Shaping a nanobody against an OB domain

A glutamate sits on a strand near the end of an OB domain-containing protein from Actinomycetota, offering a negative charge next to a tyrosine and an arginine. That protein was the target, and the binder was a 125-residue nanobody. All structures and outcomes here were computed, and remain unverified by measurement.

Target sequence: MAFRKLLHRLTTSDAELDRERLQQFCRDVPGVTPIAEAEPRQEITVAGEISSLRIVPRAGTPSLEVTVKDGSGSLVIVWTGRRHIPGVAPGRRLVVSGRGTPHGSNGRLSLLNPRYELL

Starting nanobody: EVQLLESGGGLVQPGGSLRLSCAASGRTDSIFAIGWFRQAPGKGREFVATITWILGRAYYGDSVKGRFTISRDNSKNTAYLQMNSLRAEDTAVYYCAAADFGDGEMVDPEDYSYWGQGTQVTVSS

Numbering runs sequentially along each chain, without an antibody scheme. The nanobody's CDR1 loop initially met the target's R115, CDR2 gathered around that glutamate, E117, and CDR3 reached the target's R82, I85, R92, Y116 and L118. Each round mutated the best nanobody so far, called the reference.

In round 1, F101S gave a variant predicted to associate far less readily than the reference. This CDR3 phenylalanine had rested against the target's R82, I85 and Y116. With serine, no reliable pose emerged, suggesting that a small polar group could not replace the ring.

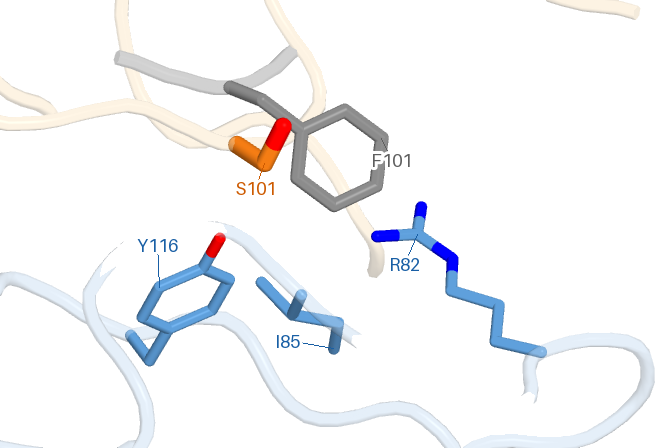
F101S beside the target's R82, I85 and Y116, with the old side chain gray, the new one orange and target residues blue. The close-ups each come from a single predicted structure, whose polar contacts are dashed; the discussion ignores those that don't recur across predictions.

Think of D29Q, in round 2, as a large predicted upgrade, and the new reference. The CDR1 aspartate had a backbone hydrogen bond to the target's R115, whereas glutamine only grazed that residue. The contacts did not explain the gain.

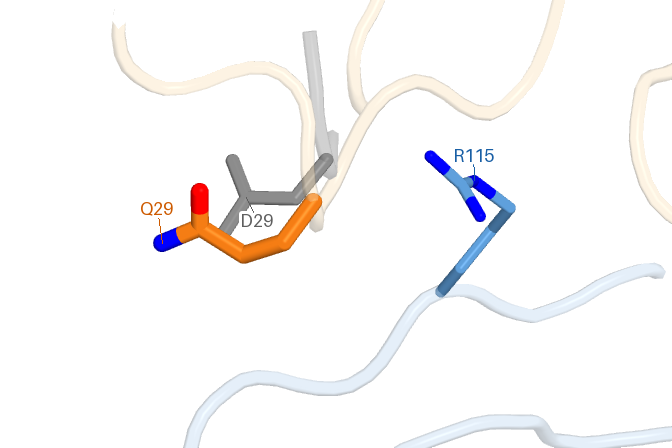
D29Q near the target's R115.

Round 3's I31L had essentially no effect on predicted binding and was not kept. Both residues linked CDR1 to the target's R115 through a backbone hydrogen bond, which presumably cared little about side-chain branching.

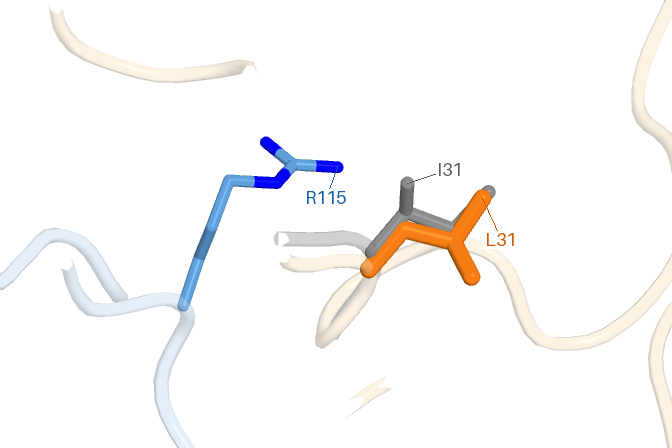
I31L near the target's R115.

For G102I, in round 4, the prediction was much weaker binding. The CDR3 glycine's backbone hydrogen bond to the target's Y116 gave way to isoleucine pressing on E117. The binder's F32 and R57 lost their packing against E117, with F32 shifting to R115 and Y116, and the binder's F101 left the target's W79. The added bulk seemed to displace its neighbours.

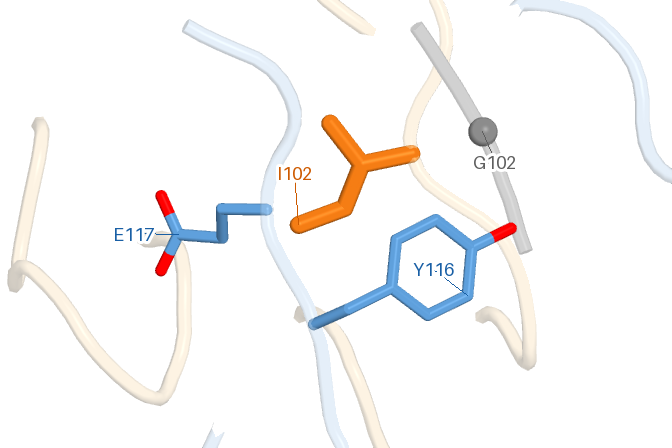
G102I with the target's Y116 and E117.

Round 5's T28I+I54Y appeared highly detrimental to predicted binding, and yielded no dependable pose. In CDR1, T28 had a backbone hydrogen bond to the target's R115, while in CDR2, I54 lay across the target's V95, V96, S97, R115 and Y116. Tyrosine may have been too large there, but the two mutations could not be separated.

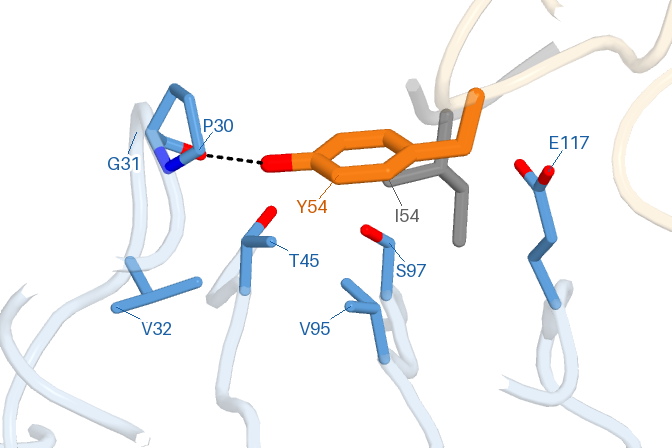
I54Y among target residues including T45, V95, S97 and E117.

In round 6, the W53E+F101V variant was expected to associate far less readily, and could not be placed with confidence. It removed both the CDR2 ring lying against the target's R115 and the CDR3 ring touching W79, R82, I85 and Y116. Either loss could have been responsible.

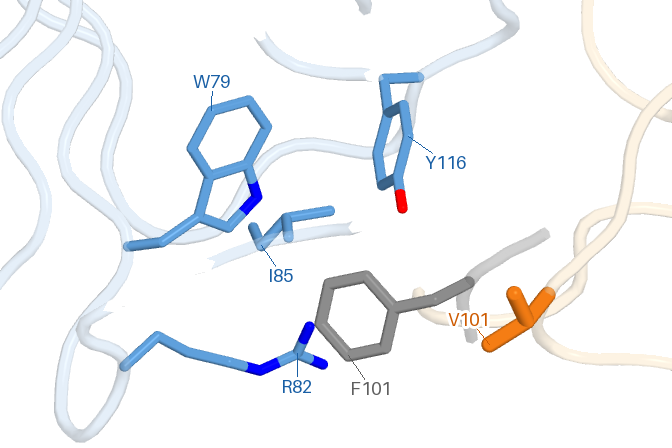
F101V with the target's W79, R82, I85 and Y116.

G102A, in round 7, amounted to a predicted downgrade. Alanine touched the target's E117 and made a backbone-to-backbone hydrogen bond with L118, while the binder's L55 reached the target's V29. But the bond to Y116 disappeared, and the binder's F32, R57 and F101 changed contacts as they had with isoleucine. Even a methyl group apparently disturbed the fit.

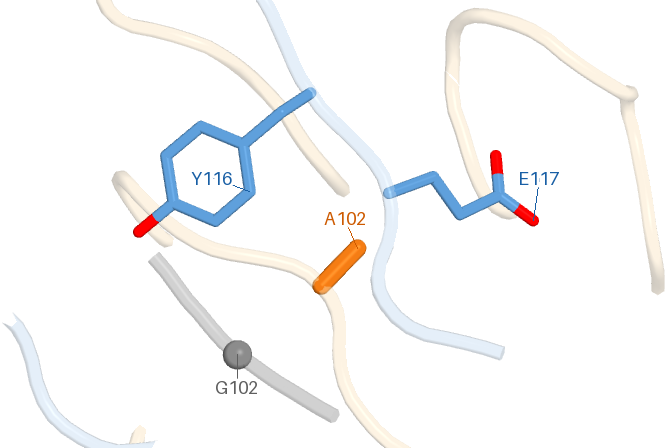
G102A with the target's Y116 and E117, the old binder laid onto the new pose.

Round 8's F101T weakened predicted binding. Threonine merely brushed the target's R82 and Y116, no longer reaching W79 or I85, and the binder's G102 lost its bond to Y116. The ring may therefore have steadied the adjoining backbone too.

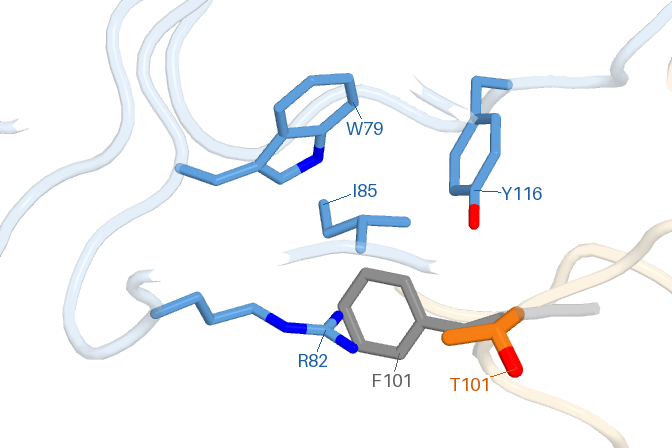
F101T with the target's W79, R82, I85 and Y116.

The computed verdict on T52S+R57W, in round 9, was much weaker binding, with no trustworthy pose. In CDR2, T52 had hydrogen bonded to the target's E117, while R57 formed a salt bridge with it and bonded to the backbone of L118. Losing the positive charge was a plausible cause, though neither mutation was tested alone.

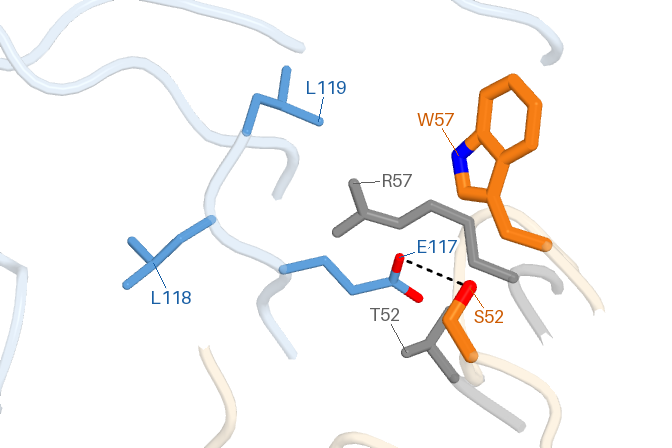
T52S+R57W near the target's E117, L118 and L119.

Round 10's F101L looked strongly detrimental in the prediction. Leucine kept the target's I85 and found P86, but abandoned W79, R82 and Y116. Being hydrophobic was apparently not enough, although the contacts left unclear why leucine fared worse than threonine.

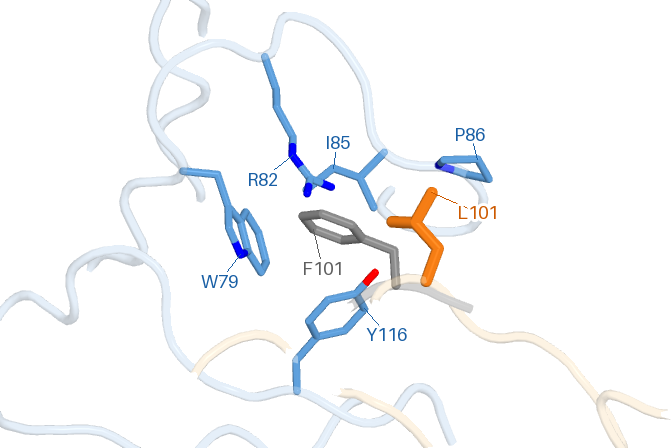
F101L with the target's W79, R82, I85, P86 and Y116.

In round 11, L55I was predicted to make association far less favorable, and no convincing pose was found. The CDR2 leucine had nestled against the target's V95 and E117, with a backbone hydrogen bond to the latter. Isoleucine branches closer to the backbone, which may have spoiled that fit.

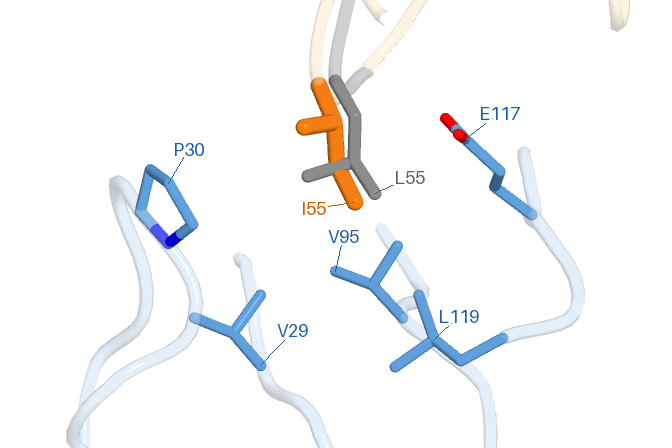
L55I among the target's V29, P30, V95, E117 and L119.

Round 12's T52I+L55F counted as a large predicted downgrade, again without a reliable pose. It removed the hydroxyl suited to bonding with the target's E117 and put a bulkier ring where leucine had met V95. The blame could not be divided between them.

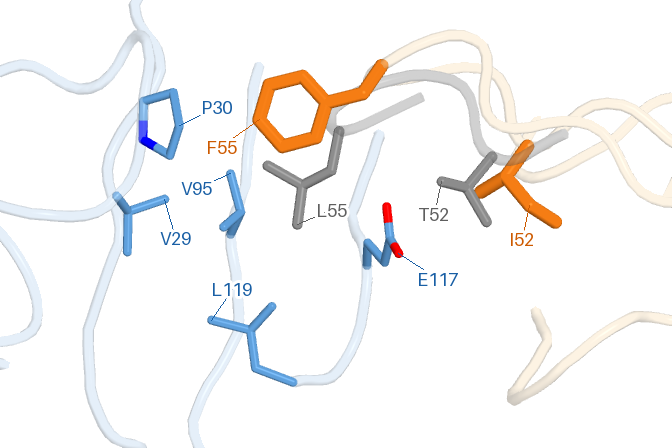
T52I+L55F among the target's V29, P30, V95, E117 and L119.

T28N, in round 13, reduced predicted binding. The backbone hydrogen bond to the target's R115 vanished, leaving asparagine in faint contact with N113. Threonine may have helped hold this part of CDR1 in position.

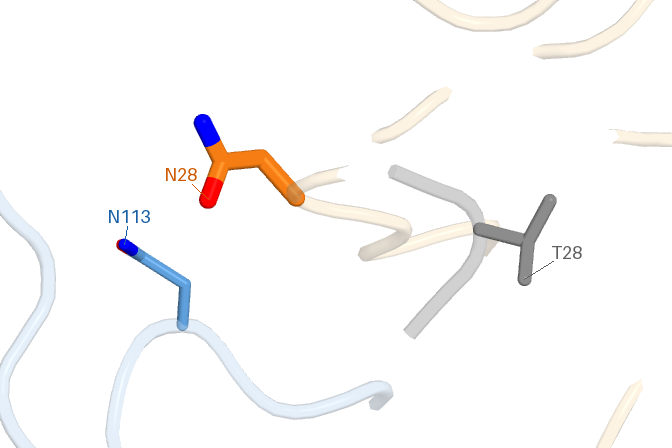
T28N near the target's N113, the old binder laid onto the new pose.

For G102M, in round 14, the call was weaker predicted binding. Methionine retained the backbone bond to the target's Y116 and leaned against that residue, and the binder's Q29 gained a backbone bond to R115. However, the binder's F32 lost E117, and its F101 lost W79 and R82. Every side chain tried at 102 thus seemed to unsettle its neighbours, even when the bond survived.

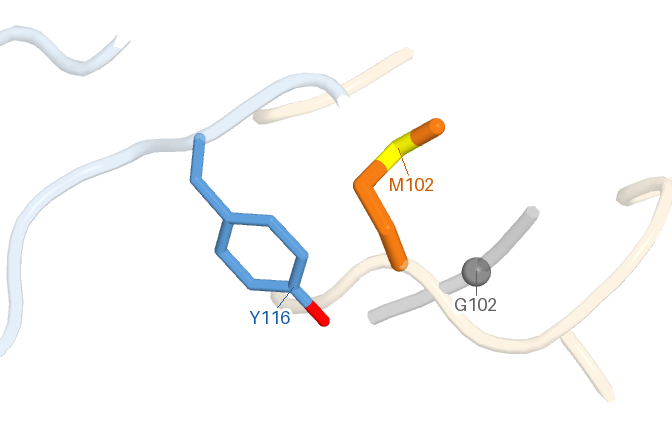
G102M against the target's Y116.

Round 15's W53Y+D103L appeared very harmful to predicted binding. Tyrosine kept contact with the target's R115 and added a hydrogen bond. In CDR3, leucine still touched the target's L118 but could not preserve aspartate's salt bridge to R92. The binder's F101 slid from W79 and R82 toward P86, and its G102 lost the bond to Y116. That implicated the missing charge without isolating it.

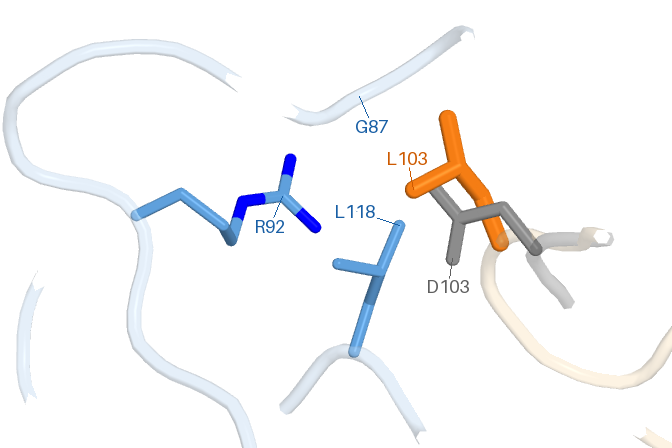
D103L with the target's G87, R92 and L118.

In round 16, the R57K variant was expected to associate much less readily. Lysine kept the charge but hardly reached the target's E117 and L118, and a new backbone bond from the binder's Q29 to R115 did not compensate. Arginine's longer, forked side chain probably let it engage the acid and the neighbouring backbone together.

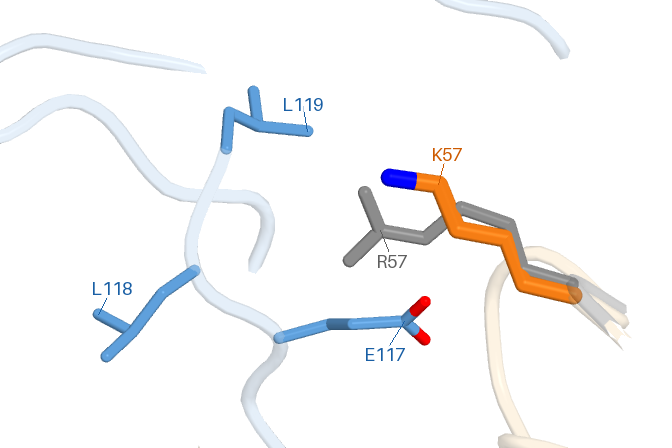
R57K with the target's E117, L118 and L119.

Think of D100R, in round 17, as a predicted upgrade, which became the reference. The CDR3 aspartate had skimmed the target's Y116, and arginine only lightly touched W79, N113 and Y116. No clear new interaction accounted for the benefit of this charge reversal.

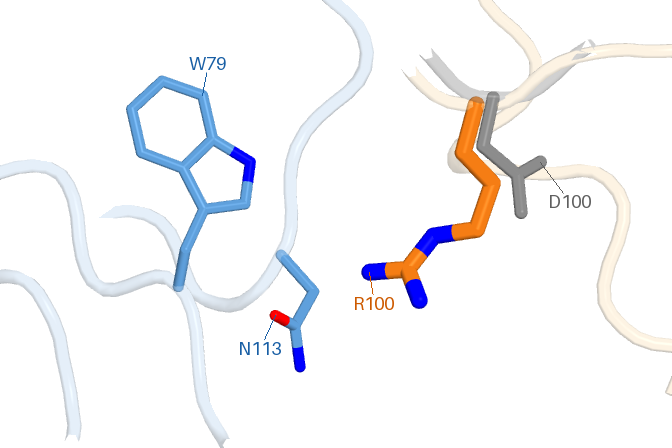
D100R near the target's W79 and N113.

Round 18's Q29S+F32Y improved predicted binding and was carried forward. In CDR1, serine stayed at the fringe of the target's R115, as glutamine had, while tyrosine kept phenylalanine's contact with E117 and added Y116. The broader contact may have helped, but neither mutation could be credited alone. The binder's F101 also lost the target's W79, so that contact seemed dispensable.

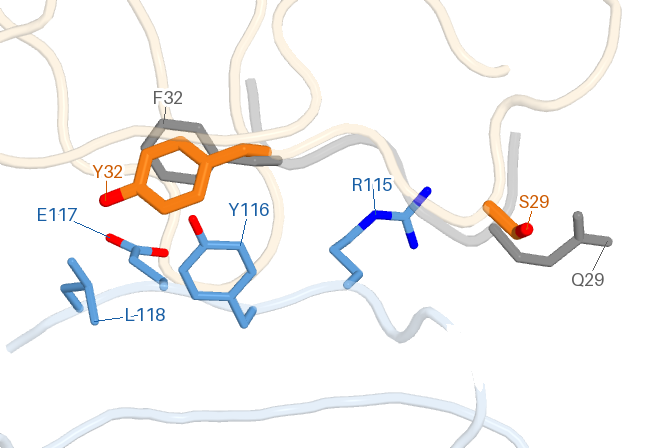
Q29S+F32Y with the target's R115, Y116, E117 and L118.

That variant was the best overall. It differed from the start by D29S+F32Y+D100R, was predicted to bind far better, and had a confidently modelled interface.

Final nanobody: EVQLLESGGGLVQPGGSLRLSCAASGRTSSIYAIGWFRQAPGKGREFVATITWILGRAYYGDSVKGRFTISRDNSKNTAYLQMNSLRAEDTAVYYCAAARFGDGEMVDPEDYSYWGQGTQVTVSS

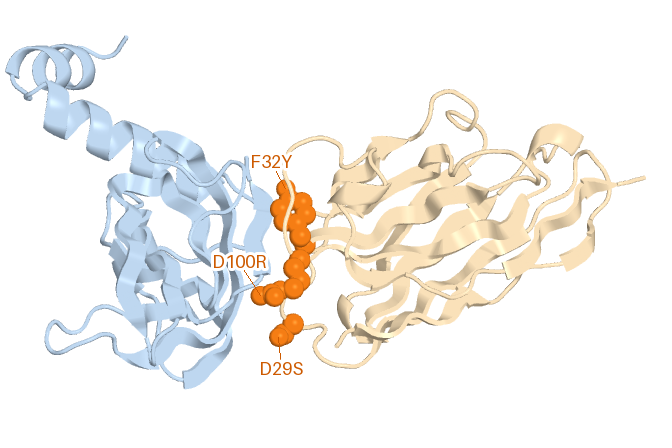
The final complex, with the target pale blue, the binder pale orange and side chains that differ from the start as orange spheres.

The predictions favored a binder that gripped the target's strand from R115 to L118. The target's E117 was best served by arginine at binder position 57, with threonine at 52 as a hydrogen-bond partner. The surface formed by the target's R82, I85 and Y116 suited phenylalanine at 101, followed by glycine at 102 and aspartate at 103 facing the target's R92. The best design also kept the binder's I54 and L55 against the target's V95, and T28 and W53 against R115, though the evidence for 52, 53, 54 and 103 came only from paired mutations.

The predictions argued against shrinking the ring at 101, adding a side chain at 102, or assuming that R57K and L55I were safe because they looked conservative. The room for improvement lay mostly at the binder's edges, where replacing the aspartates at 29 and 100 was favored, as was tyrosine at 32 together with serine at 29.